A binder for this DUF488 domain-containing protein from Bacillota faces an awkward chemical problem. The site runs from the end of a helix, through a proline-containing loop, into the target's last β-strand, and much of it is polar: backbone amides and carbonyls, histidines and an arginine. Water already suits such groups, so a binder has to replace the hydrogen bonds it displaces.

Target sequence: MTIFTMGFTKKSAQTFFELIKANNITALLDIRLNNSSQLAGFSKGCDLNYFLRELCNCSYRYEPIFAPTKALMDSAKSKTMTLRQFEAAYLRLMEERNTLSYFETQYATCDSVCLLCSEDTPEICHRRVLAEMIAGQYPHAAIRHL

Starting design, a 77-residue minibinder: GNYTLNELAYEFLKSRGVEITEKEVEEIFKEFKDWKVKSFEIKDNTLTVFFENGNTIELTAKQHGDEYYLRYTVYEQ

A model of the two together, with the target as the first chain:
């Protein structure tokens, strides 16, 4: 399994969807707490679903089970916690939600998945931590940050 | 550089107890065969390879039970 990660920062719509096509990504998992943001003009979940299906033959899935809580995101944005503290809190949350079991049930047969998050928190991003946690369950997994 | 990704990866993984052949390394990294190595560093249990195209690959020997496996992460610009 290859675990891709992506965000919207410094990407045109063309670049974003061409990366998905070029890497043969067939499943994009939106791990944002809120998928209705208009940050990039194409970042709403309903628009992503349409564009991924039509341009990339790629499924879109909104998976907020992998999102931080609002409180955790607010703490990260206000810089009231270190990177290590954020990572520990996020991993504890993922354990409490049984997210590895959920991922196994839903995605274990996928050759690749792409984790999508917003880059609202430029120094702390849960997509990297989540990718590392998931890869820990698959001895031959690779991670690719796009 | 004087080294390829495959040469660096094989020697590093072997030194960390990963059971792997040169052929397996070649197959795993075949997508990156055209990436030219600019530099590399080894820190703790991680080999980091910097490429002339600005990309980076990190290789780690991970323990799963009694065995060691390759984990790699690609950072693309």
């Amino acid at each position: 399994m290859t675990i891709f990660t992506m965000g919207f920062t410094k990407k045109s719509a063309q670049t974003f969807f061409e990366l998905i096509k070029a890497n043969n990504i067939t499943a994009l998992l939106d791990i944002r707490l809120n998928n209705s943001s208009q940050l990039a003009g194409f970042s709403k979940g309903c628009d992503l679903n349409y564009f991924l299906r039509e341009l990339c033959n790629c499924s879109y899935r909104y998976e907020p089970i992998f999102a931080p809580t609002k409180a955790l995101m607010d703490s990260a944005k206000s810089k009231t916690m270190t990177l290590r503290q954020f990572e520990a809190a996020y991993l504890r949350l993922m354990e409490e939600r049984n997210t590895l079991s959920y991922f196994e049930t839903q995605y274990a047969t996928c050759d690749s998945v792409c984790l999508l998050c917003s880059e609202d928190t430029p120094e702390i991003c849960h997509r990297r931590v989540l990718a590392e946690m998931i890869a820990g369950q698959y001895p031959h997994a690779a991670i690719r940050h796009l | 550089g004087n080294y390829t990704l495959n040469e660096l990866a094989y020697e590093f993984l072997k030194s960390r107890g990963v059971e792997i052949t040169e052929k397996e390394v070649e197959e795993i990294f075949k997508e990156f065969k055209d990436w030219k190595v600019k530099s590399f560093e080894i820190k703790d249990n991680t080999l980091t390879v910097f490429f002339e195209n600005g990309n980076t690959i990190e290789l780690t020997a991970k323990q799963h039970g009694d065995e060691y496996y390759l984990r790699y992460t690609v950072y693309e610009q």

All structures and binding outcomes here are computed, and none has been checked by experiment. In the starting model, the binder's fourth strand pairs with the target's strand through backbone hydrogen bonds. Each mutant is made from, and compared with, the working design, meaning the best sequence so far.

## Mutant 1: T60E

Binder Thr60, on the third strand, has no lasting contact with the target. If the T60E mutant were built, would it bind better than the starting design?

Prediction: Probably not; it falls far short, and the binder can no longer be placed reliably on the target. The contacts do not explain this, though glutamate may support the strand less well than β-branched threonine. Thr60 stays.

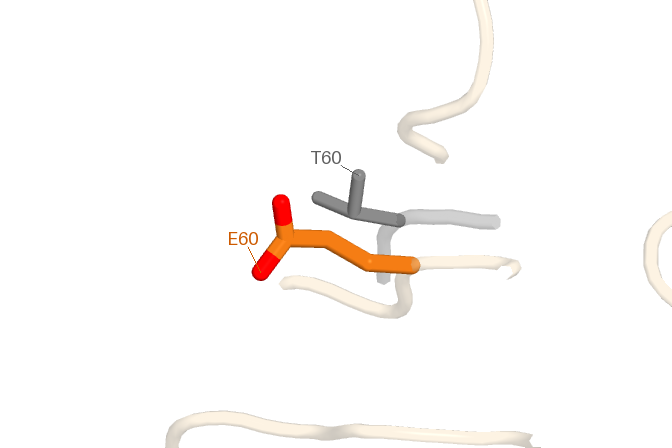
T60E, with no target residue near enough to draw; close-ups show the old side chain in gray, the new one in orange and target residues in blue. Dashes in these pictures mark polar contacts in a single prediction; a bond that most other predictions lack is treated as absent in the text.

## Mutant 2: F32M

Phe32, in a binder loop, rests against target Arg144. Supposing the working design acquires F32M, which way would binding move?

Prediction: Most likely steeply downward, with no dependable model of the complex. A flat ring can lie along an arginine side chain, and flexible methionine probably offers a poorer surface. Phe32 is kept.

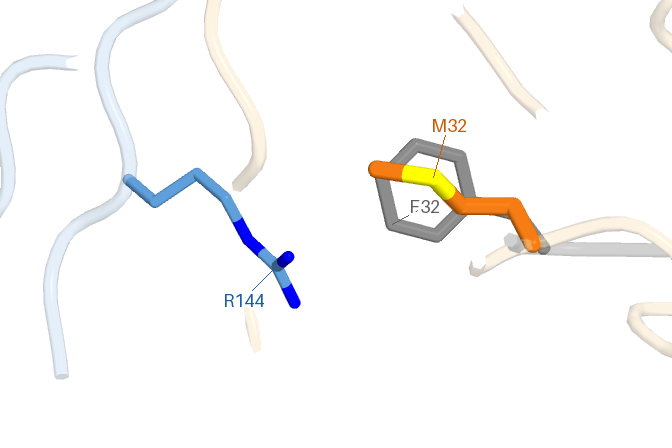
F32M beside target Arg144.

## Mutant 3: Y75H

Binder Tyr75, on the fourth strand, lies against target His145. True or false: Y75H would cost the binder some of its binding.

Prediction: True, the computed loss is large, and the binding arrangement becomes uncertain. Histidine is aromatic too, but its smaller, more polar ring may cover the target's histidine less well. Tyr75 remains.

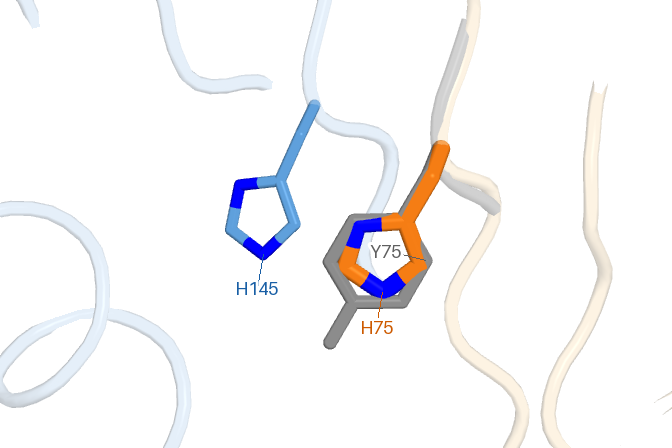
Y75H next to target His145.

## Mutant 4: E76P

Near the end of the fourth strand, binder Glu76 forms a salt bridge with target Arg144, pairs its backbone with target His145 and touches target Leu146. Which way does affinity move with E76P?

Prediction: Sharply downward in the model, which finds no convincing complex. Proline has neither a negative charge nor an amide hydrogen, so it probably undermines the salt bridge and the strand pairing together. The mutation is dropped.

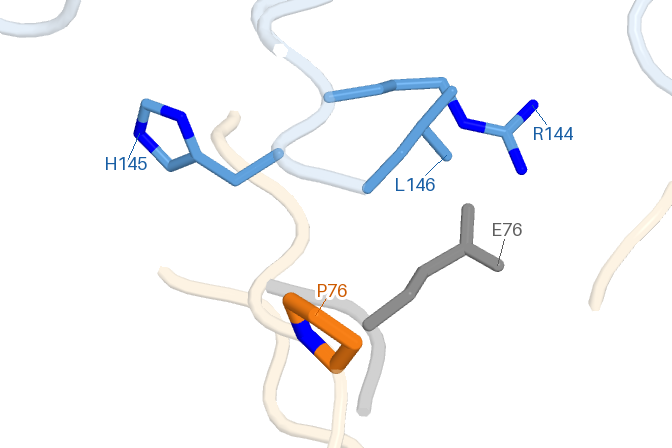
E76P with target Arg144, His145 and Leu146.

## Mutant 5: F32Q

F32Q puts a polar amide in place of the binder loop's ring that meets target Arg144. Would this mutant, once built, outdo the working design?

Prediction: Probably not; it is expected to bind far more weakly, and its position on the target is unresolved. Glutamine and methionine differ in polarity yet both fare badly, which suggests that the ring's shape matters. Phe32 again stays.

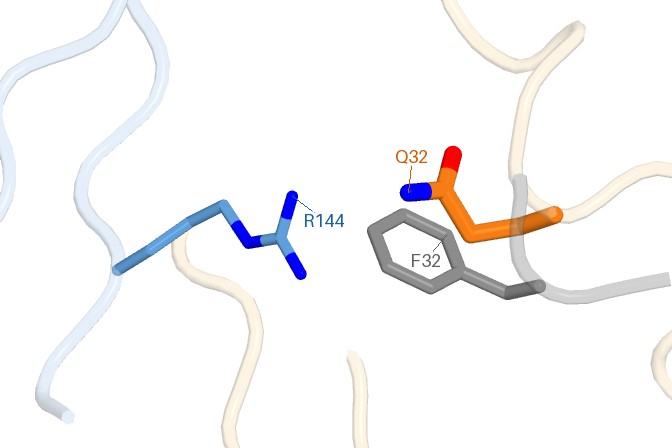
F32Q alongside target Arg144.

## Mutant 6: Y69L

Early in the fourth strand, binder Tyr69 sits against Pro139 and His140 of the target's loop. If the working design took on Y69L, where would binding go?

Prediction: Most likely a long way down, leaving no trustworthy contacts to inspect. Aromatic faces fit well against proline rings, and leucine, though hydrophobic, probably lacks the reach and flatness to substitute. Tyr69 is retained.

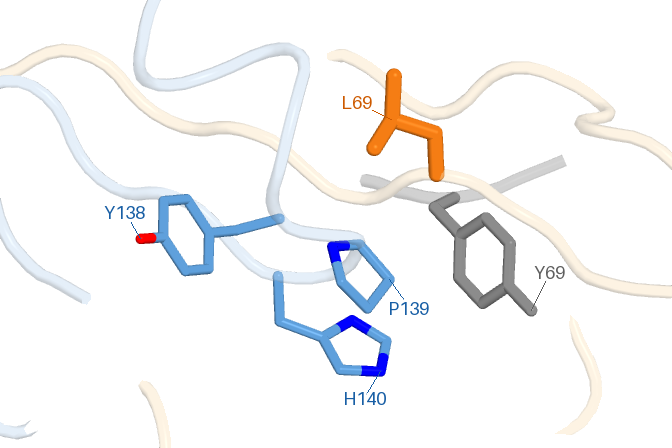
Y69L near target Tyr138, Pro139 and His140.

## Mutant 7: E76G

E76G removes the side chain of binder Glu76, the residue that engages target Arg144, His145 and Leu146. True or false: some binding would be lost.

Prediction: True, and the expected loss is severe, with no well-defined complex. Glycine, unlike proline, keeps its amide hydrogen, so the shared problem may be the missing acidic side chain. Both residues also suit strands poorly, so charge need not be the whole reason. Glu76 stays.

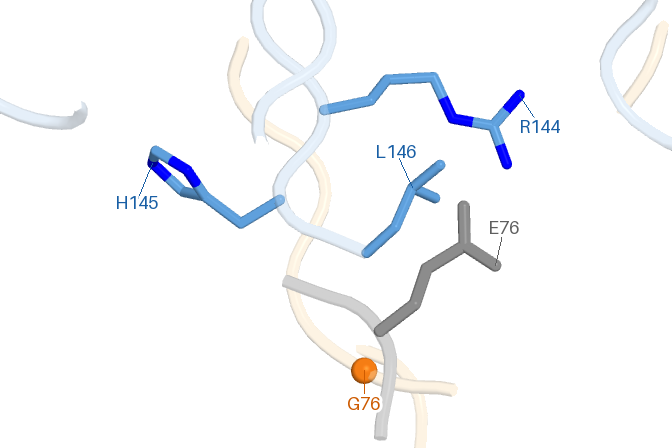
E76G opposite target Arg144, His145 and Leu146.

## Mutant 8: Y72F

Midway along the fourth strand, binder Tyr72 contacts target Ala142 and pairs its backbone with target Ile143. In which direction does Y72F take the affinity?

Prediction: Far downward, by the calculation, and the docking becomes unreliable. Only a hydroxyl is removed, and it has no identified hydrogen bond to the target, so the contacts leave this result unexplained. Tyr72 is kept.

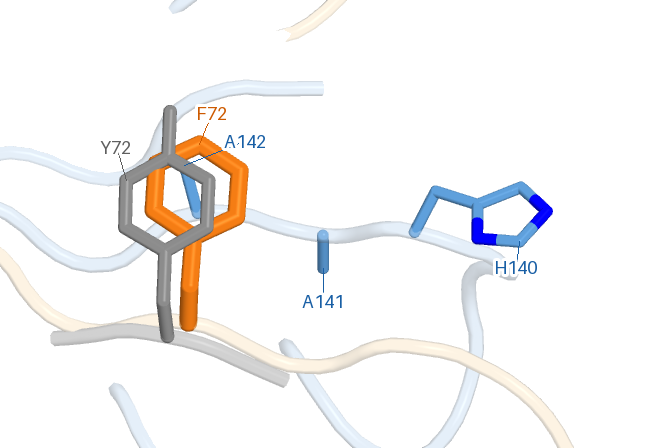
Y72F with target His140, Ala141 and Ala142.

## Mutant 9: T73P

Binder Thr73 leans on target Ile143 from the middle of the paired strand. Assuming T73P were made, would it beat the working design at binding?

Prediction: Probably not; it trails by a wide margin, without a credible bound structure. Both neighbouring binder residues hydrogen-bond to the target's backbone, and a proline between them likely bends the strand out of alignment. Thr73 remains.

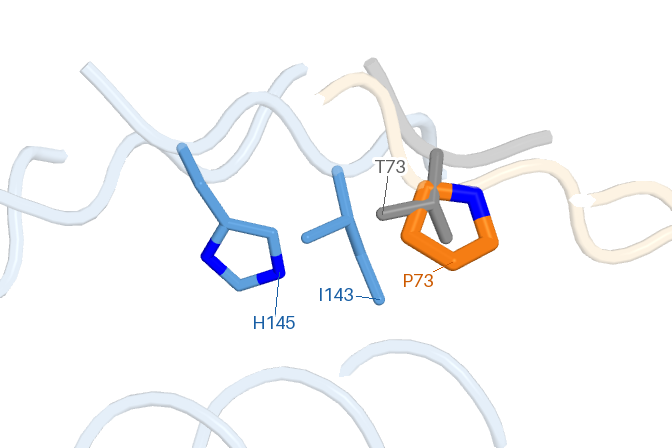
T73P across from target Ile143 and His145.

## Mutant 10: V74W

Binder Val74 makes backbone hydrogen bonds with target Ile143 and His145 and nestles against target Arg144. Imagine the working design with V74W: which way would binding shift?

Prediction: Most likely down, and heavily; the model cannot settle where the binder sits. Tryptophan is probably too bulky for a spot where the backbones approach so closely, and it gives up valine's strand-friendly branching. The mutation is not kept.

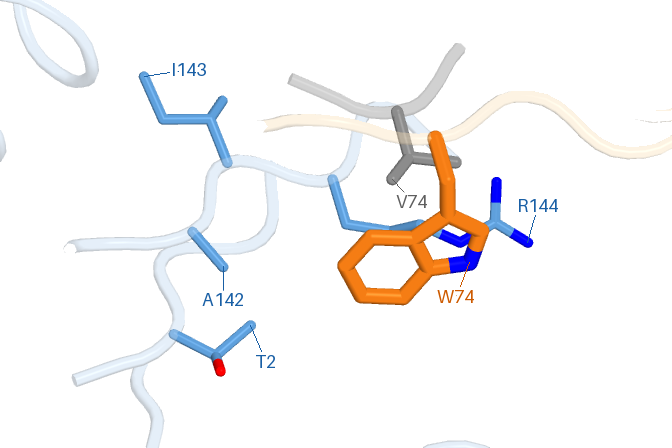
V74W among target Thr2, Ala142, Ile143 and Arg144.

## Mutant 11: Y72I

Y72I swaps the binder ring beside target Ala142 for a branched aliphatic side chain. True or false: this would weaken binding.

Prediction: True, modelled binding falls, and the placement is again doubtful. The drop is milder than with phenylalanine, perhaps because isoleucine favors strands. Neither replaces tyrosine, which suggests that hydrophobic bulk alone is not enough. Tyr72 stays.

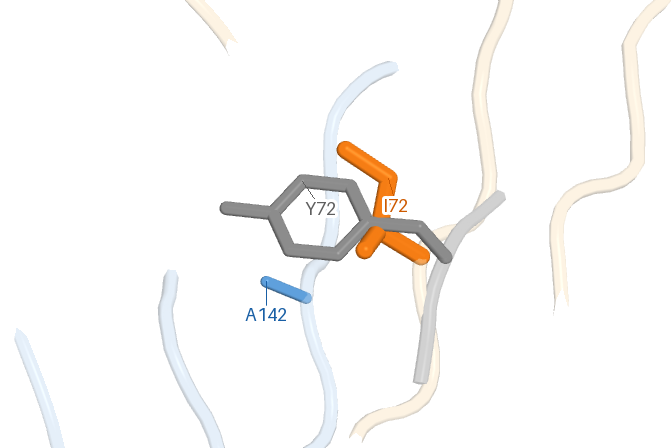
Y72I beside target Ala142.

## Mutant 12: L70Y

Binder Leu70, on the fourth strand, only grazes target Pro139. Where does affinity head with L70Y?

Prediction: Downward, as computed, with no secure fit to the target. So faint a contact explains little, although the larger ring might disturb the binder's own packing. Leu70 is retained, and the working design is still the starting sequence.

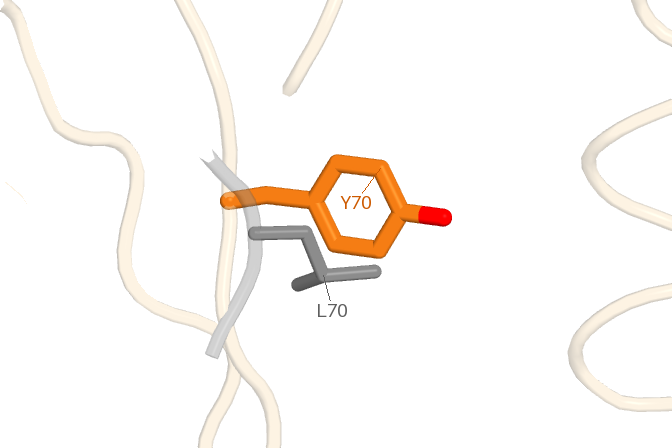
L70Y, with no target residue close enough to appear.

## Mutant 13: H64K

From the third strand, binder His64 presses against target Pro139. Were the H64K mutant built, would it surpass the working design?

Prediction: Most likely, yes. Lys64 merely brushes target Pro139, so the expected gain comes with less direct contact, and no new bond accounts for it. A flexible, well-hydrated lysine may let the target's loop settle more easily against the binder. H64K is carried forward into the working design.

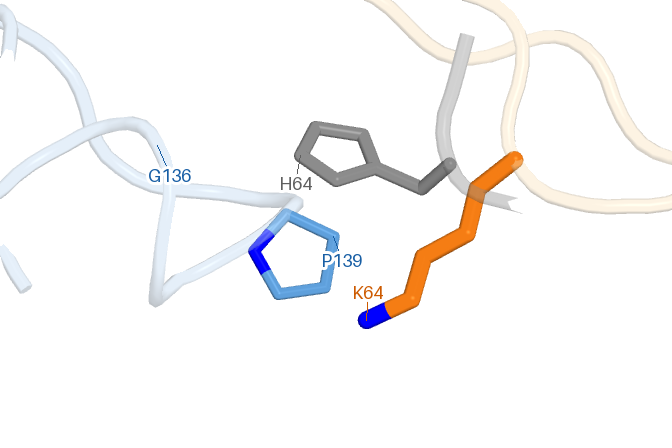
H64K near target Gly136 and Pro139.

## Mutant 14: F32M

The working design now has Lys64, and its Phe32 still lies against target Arg144. If it acquires F32M in this setting, which way would binding move?

Prediction: Most likely far downward, as before, and no clear binding mode emerges. The ring seems to be needed beside the target's arginine whether binder position 64 holds histidine or lysine. Phe32 is kept.

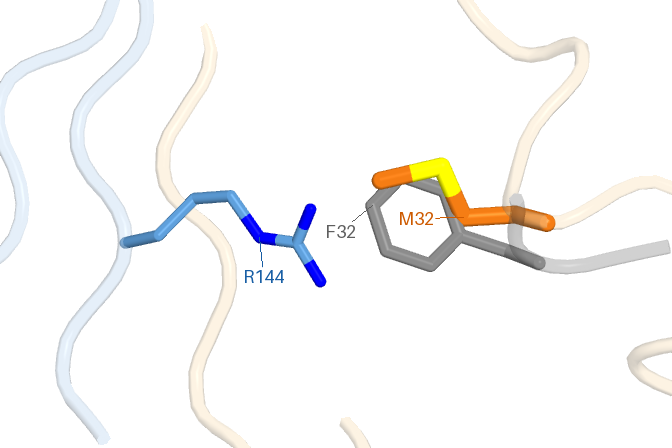
F32M and target Arg144.

## Mutant 15: Y68K

Binder Tyr68 belongs to the fourth strand but makes no persistent contact with the target. True or false: Y68K would cost some binding.

Prediction: False; modelled binding is about the same. Lys68 does not engage the target either, which is probably why such a large chemical change is tolerated right beside binder Tyr69. With nothing gained, the working design keeps Tyr68.

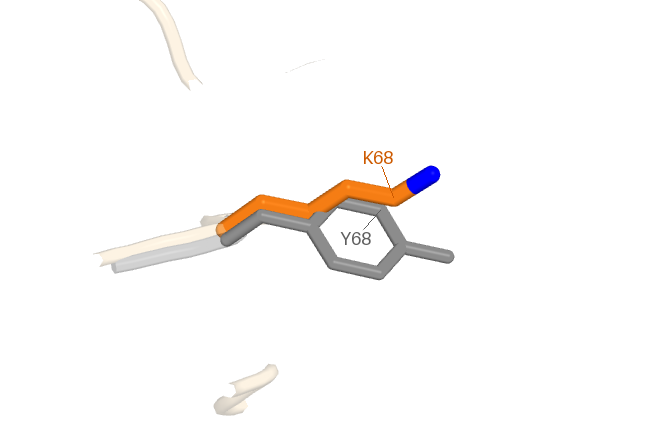
Y68K, with no target residue within drawing range.

## Mutant 16: Y75S

Y75S keeps a hydroxyl but removes the binder ring that covers target His145. Which way does the affinity go?

Prediction: Strongly downward in the calculation, and the complex is poorly determined. Serine is probably too short to cover the histidine, and a hydroxyl so near the backbone is no apparent substitute for tyrosine. Tyr75 stays.

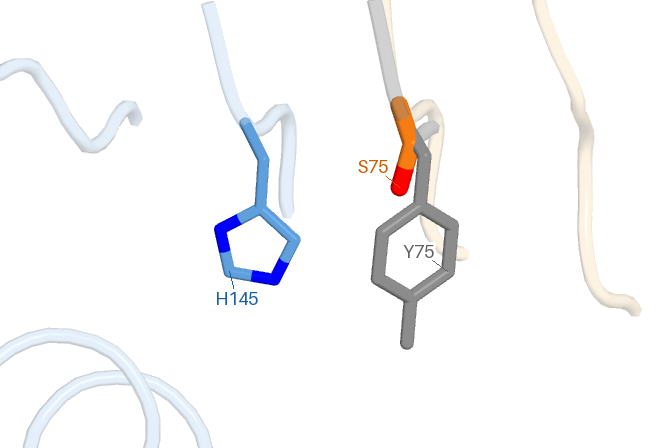
Y75S opposite target His145.

## Mutant 17: Y75L

Y75L offers target His145 a sizeable nonpolar side chain in place of binder Tyr75. If built, would this mutant bind more tightly than the working design?

Prediction: Probably not; it comes out far behind, with no reliable docked arrangement. Histidine, serine and leucine all fare badly here, suggesting that the target's histidine favors a broad aromatic partner. The mutation is discarded.

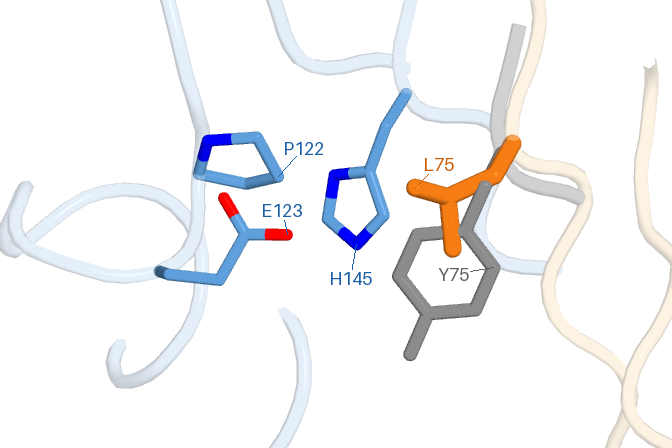
Y75L with target Pro122, Glu123 and His145.

## Mutant 18: V74T

Binder Val74 pairs with the backbone of target Ile143 and His145 and touches target Arg144. V74T exchanges one of its methyl groups for a hydroxyl. Should the working design acquire it, which direction would binding take?

Prediction: Most likely upward, and by a lot. Thr74 keeps the same backbone pairing and still rests on target Arg144, so no new contact explains the gain. Unlike tryptophan, threonine preserves valine's size and branching, and its hydroxyl may better suit the polar surroundings of the arginine. V74T joins H64K in the working design.

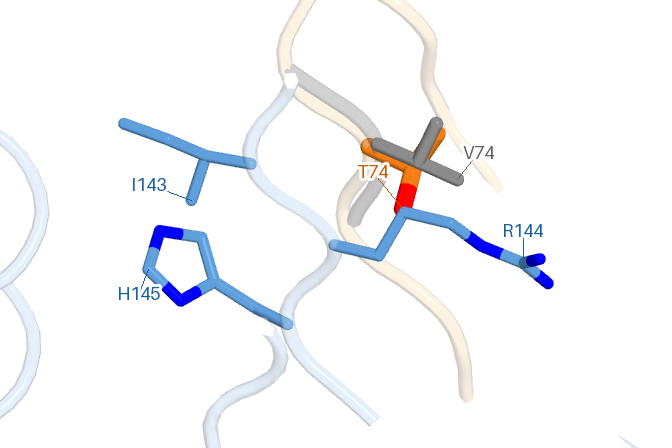
V74T alongside target Ile143, Arg144 and His145.

## Mutant 19: E58K

Binder Glu58, on the third strand, has no regular partner on the target, and E58K reverses its charge. True or false: binding would suffer.

Prediction: False; binding is expected to hold roughly level. Lys58 likewise forms no lasting contact, so the charge at this position appears to matter little. Glu58 stays.

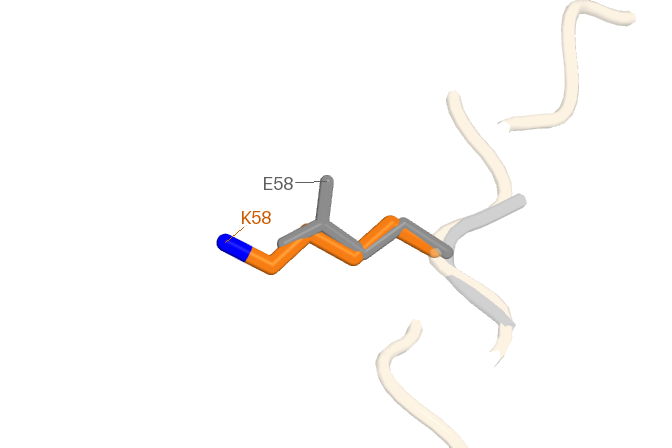
E58K, with no target residue near enough to show.

## The resulting design

The best design is H64K/V74T, predicted to bind far better than the start, with a confidently modelled interface.

Final sequence: GNYTLNELAYEFLKSRGVEITEKEVEEIFKEFKDWKVKSFEIKDNTLTVFFENGNTIELTAKQKGDEYYLRYTTYEQ

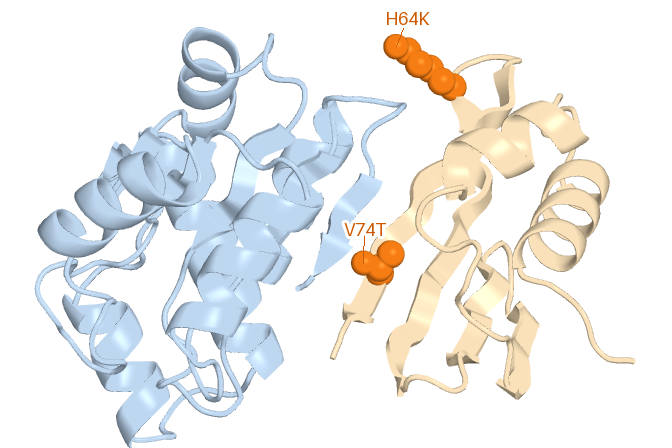
The whole final complex, with the target in pale blue, the binder in pale orange and the H64K/V74T side chains as orange spheres.

## What this target wants from a binder

The predictions favor an unbroken binder strand whose positions 72, 74 and 76 pair with the backbone of target Ile143 and His145. Position 74 does best with a compact, branched, polar threonine, while binder Thr73 lies against target Ile143. Target Arg144 is met by salt bridges from binder Glu31 and Glu76 and by the flat ring of binder Phe32. Tyrosine is preferred at binder positions 69, 72 and 75, against target Pro139, Ala142 and His145 respectively.

At the helix end, binder Arg71 hydrogen-bonds to the backbone of target Ala135 and, in the final model, also to that of Tyr138, Pro139 and Ala141. No mutant tests binder Arg71 or Glu31, so their value is inferred from contacts alone. At binder position 64, lysine is favored over histidine.

The predictions argue against proline or glycine in the paired stretch, great bulk at position 74, and trimming or replacing the aromatic side chains at 32, 69, 72 and 75. Positions with little or no target contact also call for care: lysine is tolerated at 58 and 68, but T60E and L70Y both lower predicted binding.